# Reading the interface of a minibinder with a phage family protein

The target, a phage family protein: MLFILNKERNIKMTKPVTEQELAEKAVAPRVTKADIDALMARVTYTVEQRPGGTTSTFVHAFLDGKFFLATGFSACVNAENFNADIGERMARGNAEKHAENKLWELEGYRLFTAQVQQNEKYCSDERPCVNCFADQGKCLDSPI

The starting minibinder, 64 residues long: GRREVIEVEVTPEELPAVIRAYLERVREHAPDAIVYSNDPDAPFSAKVVWLGDRYRLILTLDVN

Predicted complex (target, then binder):
């Protein structure tokens, strides 16, 4: 059953969601495509072709040339079909797609942890921090 | 069909031998195949993770 084929009649009652509409509906901070595009502009790639004479190609994606994001891989089983340009383009495309997906996940986690840290600054007399009184007004939570 | 999954950590020096062995296994089932990374629905795929000094490889093979 292809529910996609029925999608056209239902879609006439709904329109594609735009980034602008999402921003207008947001109740809390969220990761946007623009945020990810900015990060992707900082991604660089290294290529390793034919390690040990294999028909394989590896493309590695790094953020700022240091933080590993992903590796793309391609290889031909039949050496007669090997094409270095095609192999590199396929591996590069895979590396880029996987790096972007990784950045969505990492940025989402970063935003979540920032919100949790902001909420944790809220100590009260009913729920004091464990080490609040040990360091003259400095809240020092120890591992419990 | 049956999916075989091989997970191994290799140094850069060991990498070509493992890739060669994997491609020979794929050749037994699909002699003209092209293998790409991180396609969980493909009959043959290789996931590569750099660990700073070595690679973790996750190699899949559908043996139908």
């Amino acid at each position: 059953m292809l529910f996609i084929l029925n999608k056209e009649r239902n879609i006439k009652m709904t329109k594609p969601v735009t980034e602008q509409e999402l921003a207008e509906k947001a109740v809390a901070p969220r990761v946007t495509k623009a945020d990810i595009d900015a990060l992707m502009a900082r991604v660089t790639y290294t290529v390793e072709q034919r390690p040990g004479g294999t028909t394989s190609t590896f493309v590695h994606a790094f953020l700022d040339g240091k933080f590993f994001l992903a590796t793309g891989f391609s290889a031909c089983v039949n050496a007669e079909n090997f094409n270095a340009d095609i192999g590199e383009r396929m591996a590069r495309g895979n590396a880029e797609k996987h790096a972007e997906n990784k950045l969505w996940e990492l940025e989402g986690y970063r935003l979540f942890t920032a919100q949790v840290q902001q909420n944790e600054k809220y100590c009260s007399d009913e729920r004091p921090c464990v080490n609040c009184f040990a360091d003259q007004g400095k809240c020092l939570d120890s591992p419990i | 069909g049956r999916r075989e999954v091989i997970e191994v950590e290799v140094t850069p020096e060991e990498l070509p031998a493992v890739i060669r062995a994997y491609l020979e296994r794929v050749r037994e089932h699909a002699p003209d195949a092209i293998v790409y990374s991180n396609d969980p629905d493909a009959p043959f795929s290789a996931k590569v993770v750099w660990l700073g000094d070595r690679y973790r490889l996750i190699l899949t093979l559908d043996v139908n």

The site centred on the target strand from T71 to C76 and the loop after it. Binder residues 33 to 37 ran alongside, hydrogen bonding to the backbone of target F73, A75 and V77. The binder's first helix and third strand covered a hydrophobic patch around target F58 and F73, while a target helix bearing M90, N94, K97 and H98 flanked the site.

All structures and outcomes here were computed, and experiments might show something different. Each mutant was built on the best design so far, called the template, and compared with it.

## The first helix and the hydrophobic patch

The P16L mutant was predicted to associate less readily than the template. In the binder's first helix, P16 had rested against target P51 and G52. Its compact ring may have suited that loop better than a projecting side chain, but the leucine mutant could not be placed reliably on the target.

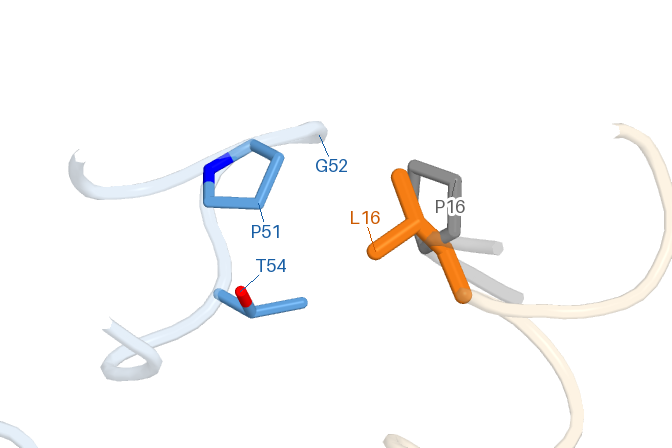
P16L, with the old side chain in gray, the new one in orange, and target P51, G52 and T54 in blue. Dashes in these pictures mark polar contacts in a single prediction; some don't hold up in repeat predictions, and the text doesn't count them.

After D32L/V48H, modelled binding moved sharply downward. Binder loop residue D32 had hydrogen bonded to target N78, and V48, in the third strand, had touched target F58 and T71. No dependable complex emerged. Leucine lacks a hydrogen-bonding side chain and histidine brings polar bulk to a greasy patch, so either could have been responsible.

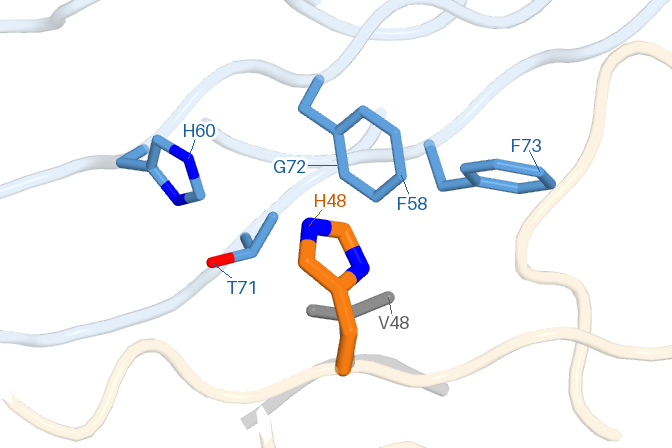
V48H near target F58, H60, T71, G72 and F73.

The computed binding outlook for L15E/A33I was strongly negative. Binder L15, in the first helix, had leaned on target F58, while loop residue A33 had paired with the backbone of target V77. The mutant's placement was uncertain. Putting a charge against phenylalanine was a plausible cost, though inseparable from that of the isoleucine.

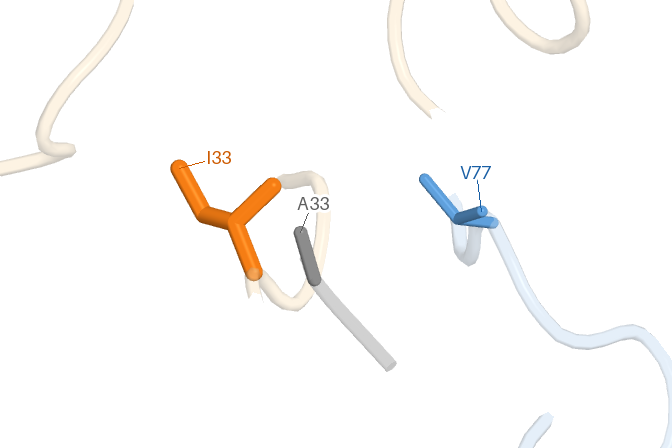
A33I beside target V77, with the mutant laid onto the template's pose.

The predicted interaction suffered greatly with P16H/R27M. Binder R27, further along the helix, had touched target V77 and hydrogen bonded to its backbone, a bond methionine cannot donate. The proline facing target P51 and G52 was also gone. Without a trustworthy structure, both remained candidate causes.

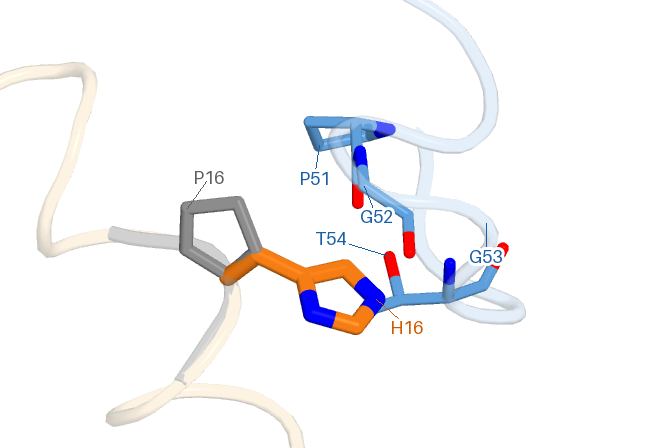
P16H laid onto the template's pose, near target P51, G52, G53 and T54.

## The loops and strands around the paired backbones

A42D outperformed the template in the predictions and was carried forward. Neither alanine nor aspartate at this binder loop position held a lasting contact with the target. Elsewhere, binder Y55 gained a hydrogen bond to target E48, and binder S37 stopped touching target G72. The benefit may have been indirect, as local contacts did not explain it.

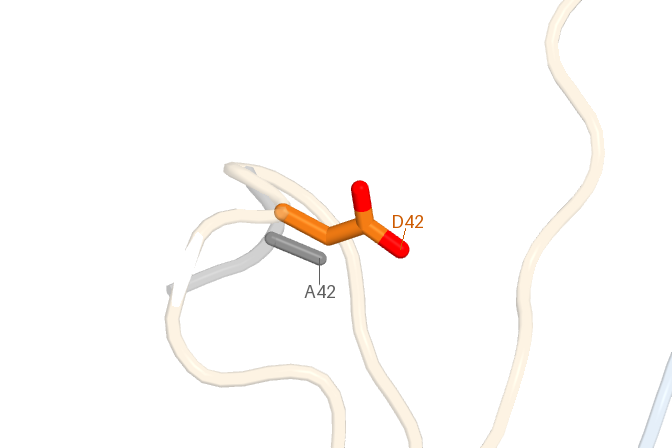
A42D, with no target residue close enough to draw.

For D32N, the short version was no expected change in binding, so the template kept D32. Asparagine preserved the hydrogen bond to target N78, suggesting that a negative charge was unnecessary here.

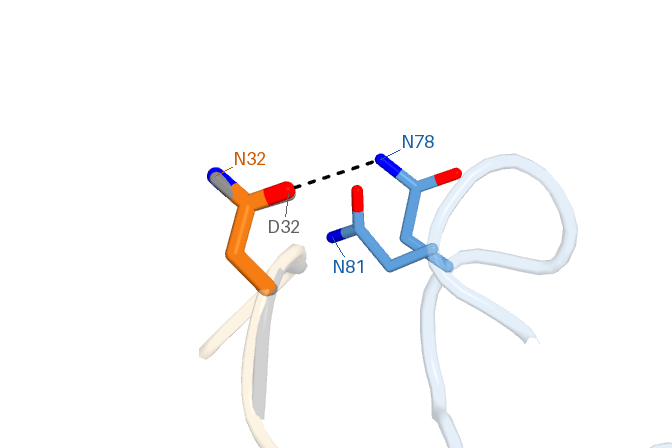
D32N beside target N78 and N81.

The L15P/A46I mutant was predicted to associate far less readily. Binder L15 had met target F58, and A46, in the third strand, had met target F73; their replacements could not be positioned with confidence. Proline may have distorted the helix, or isoleucine may have crowded the aromatic ring.

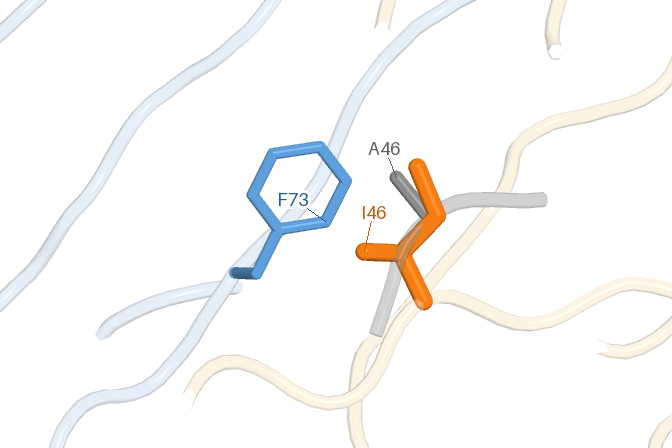
A46I beside target F73.

Computed binding fell steeply after P16I/I34L. Binder I34, in the second strand, had only grazed target A75 and C76, whereas P16 had sat against target P51 and G52. As with every replacement of that proline, no reliable arrangement emerged. This cast suspicion on P16I without clearing I34L.

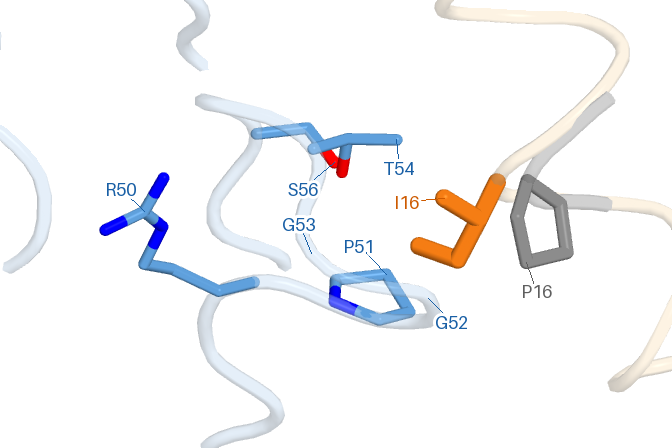
P16I laid onto the template's pose, near target R50, P51, G52, G53, T54 and S56.

The modelled outlook for S37A was negative. This binder loop position kept its backbone pairing with target F73 and now touched target N94, but lost its packing and side-chain hydrogen bond with F73. The missing hydroxyl probably mattered, because a methyl group cannot satisfy a polar backbone.

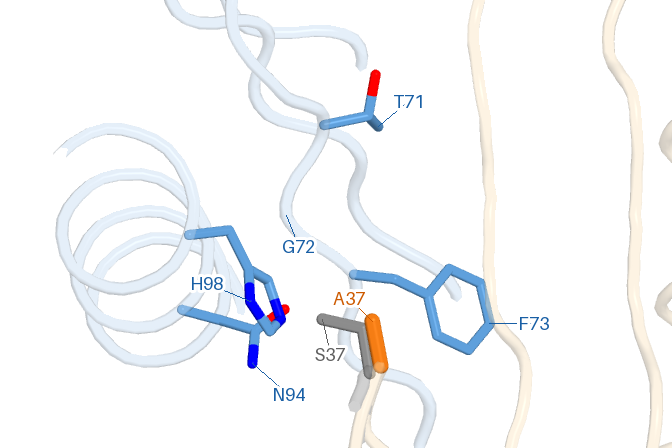
S37A among target T71, G72, F73, N94 and H98.

## The strand edge and its flanking helices

The predicted interaction benefited from Y36S/W50R, which became the template. In the binder's second strand, Y36 had lain against target S74 and M90, which serine merely brushed. In the third strand, R50 kept tryptophan's contact with target F68 and also reached target H60. Binder I34 settled against target M90, binder N38 hydrogen bonded to target K97, and binder I19 traded target F73 for S56. Removing the tyrosine ring may have let its neighbours fit better, although this pair did not separate the two effects.

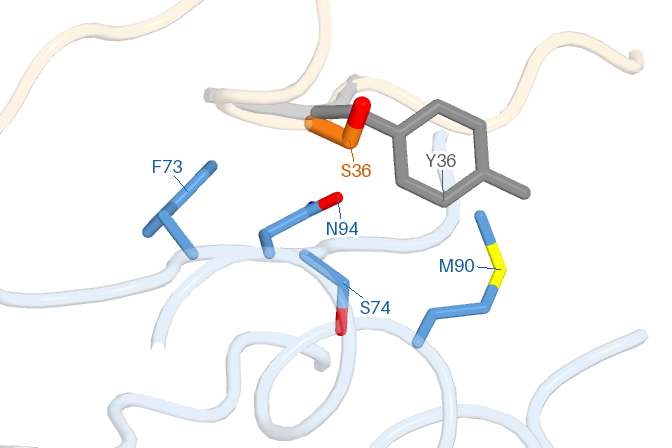
Y36S near target F73, S74, M90 and N94.

V26A/I34Q was computed to underperform the template. Binder position 26, in the first helix, still touched target V77. Binder Q34 retained contact with target M90, reached C76 and hydrogen bonded to the backbone of A75. However, binder D32 lost its bond to target N78, so added contacts did not guarantee a better design.

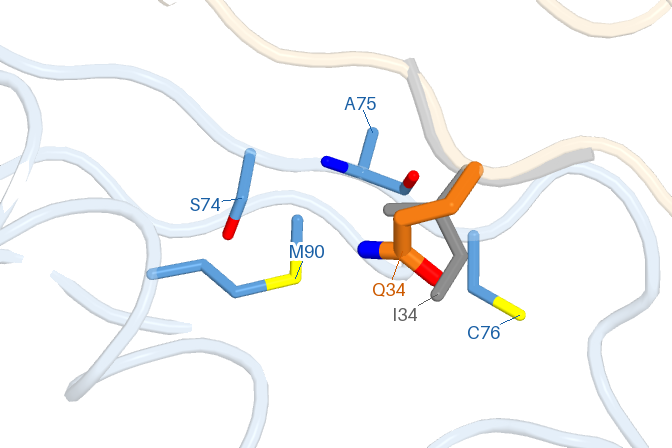
I34Q near target S74, A75, C76 and M90.

In short, A33Q/S37N gave better predicted binding, and both substitutions entered the template. Binder Q33 kept the backbone pairing with target V77 and added packing against it. Binder N37 preserved serine's bonds to target F73, added hydrogen bonds to target N94 and the T71 backbone, and touched G72, while giving up some contact with H98. The longer amide plausibly bridged the target's strand and helix, though Q33 may have shared the credit.

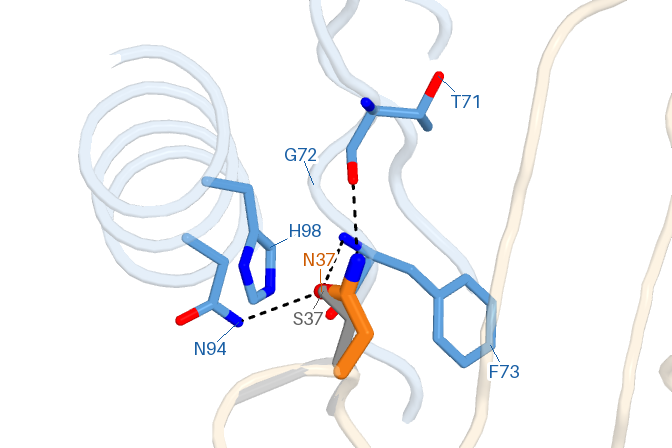
S37N among target T71, G72, F73, N94 and H98.

The I34Q/S36Y mutant was expected to associate much less readily. Binder position 34 left target M90 for N81, and the restored tyrosine lay against target C76. Hydrogen bonds from binder D32 to target N78 and from binder N37 to target T71 disappeared, suggesting that the binder's second strand had shifted.

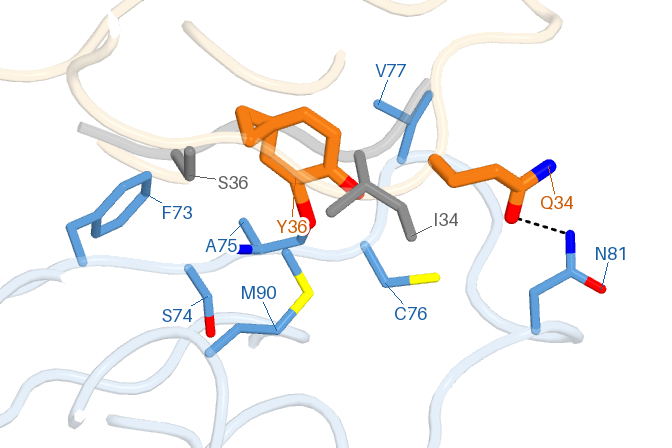
I34Q/S36Y with target F73, S74, A75, C76, V77, N81 and M90.

With S36Y alone, modelled binding dropped a long way. Tyrosine pressed on target S74 and M90, where serine had hardly reached. Yet binder I34 lost target M90, and binder N37 lost its side-chain bonds to target N94 and the F73 backbone. The ring apparently made its own contacts at its neighbours' expense.

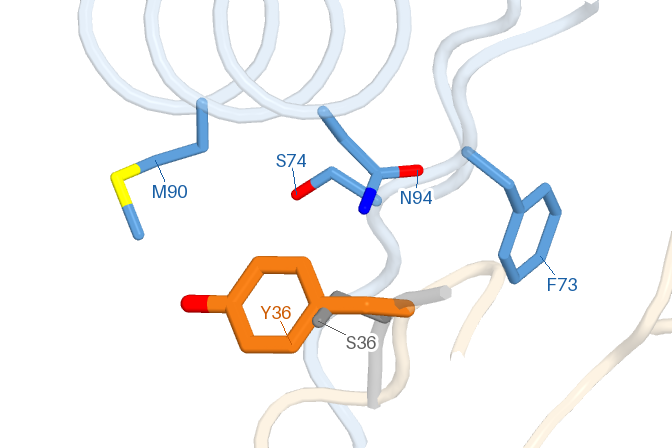
S36Y near target F73, S74, M90 and N94.

The predicted outlook for V26A alone was negative. Alanine still touched target V77, but target N78 exchanged its bond to binder D32 for a backbone bond to binder P31. Both mutants carrying V26A lost that D32 bond, so valine's bulk may have helped position the loop.

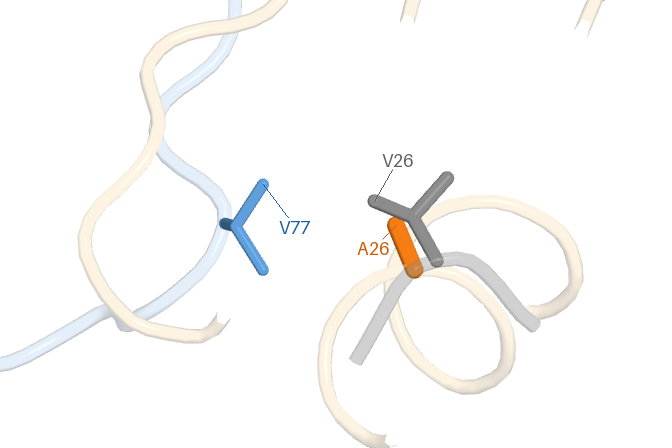
V26A beside target V77.

The computed interaction suffered heavily with S36Y/S45G. Tyrosine again leaned on target M90, while binder position 45, in the third strand, had no persistent target contact before or after. Binder D32 and N38 lost their bonds to target N78 and K97, respectively. Glycine may have loosened the strand, but tyrosine alone had already caused a large predicted loss.

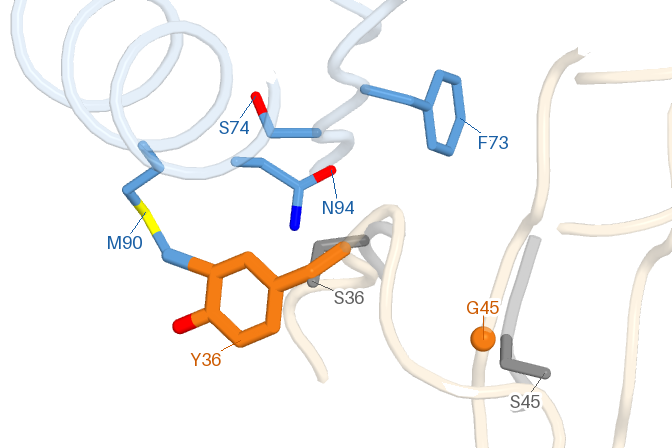
S36Y/S45G with target F73, S74, M90 and N94.

## The whole interface

The best design carried A33Q/Y36S/S37N/A42D/W50R. It was predicted to bind far better than the starting minibinder, with a confidently modelled interface.

Its sequence: GRREVIEVEVTPEELPAVIRAYLERVREHAPDQIVSNNDPDDPFSAKVVRLGDRYRLILTLDVN

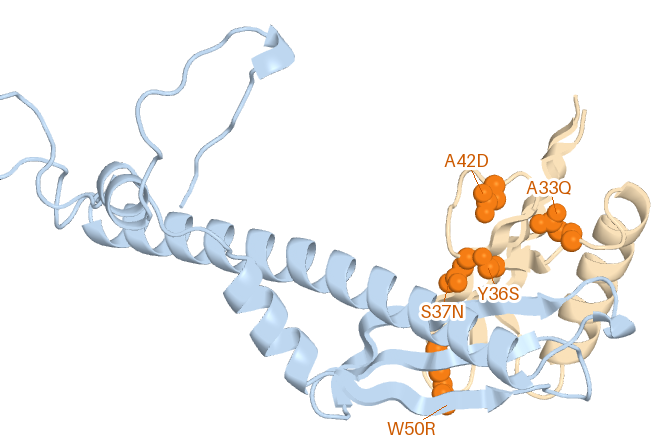
The final complex, with the target in pale blue, the binder in pale orange, and side chains that differ from the start as orange spheres.

The predictions favored a binder whose positions 33, 35 and 37 paired with the backbone of target V77, A75 and F73. Along that edge they preferred a hydrogen-bonding side chain at 37, small serine at 36, and aspartate or asparagine at 32 facing target N78. Nonpolar binder residues L15, I19, A46 and V48 covered the patch around target F58 and F73, with proline at 16 against target P51 and G52 and valine at 26 against target V77. Aspartate at binder position 42 helped for unclear reasons, while Q33, N37 and R50 were supported only within paired substitutions.

The predictions argued most directly against leucine at binder position 16, alanine at 26 or 37, and tyrosine at 36. Charge or proline at 15, extra bulk at 46 and histidine at 48 also looked risky, although each was tested only alongside another substitution.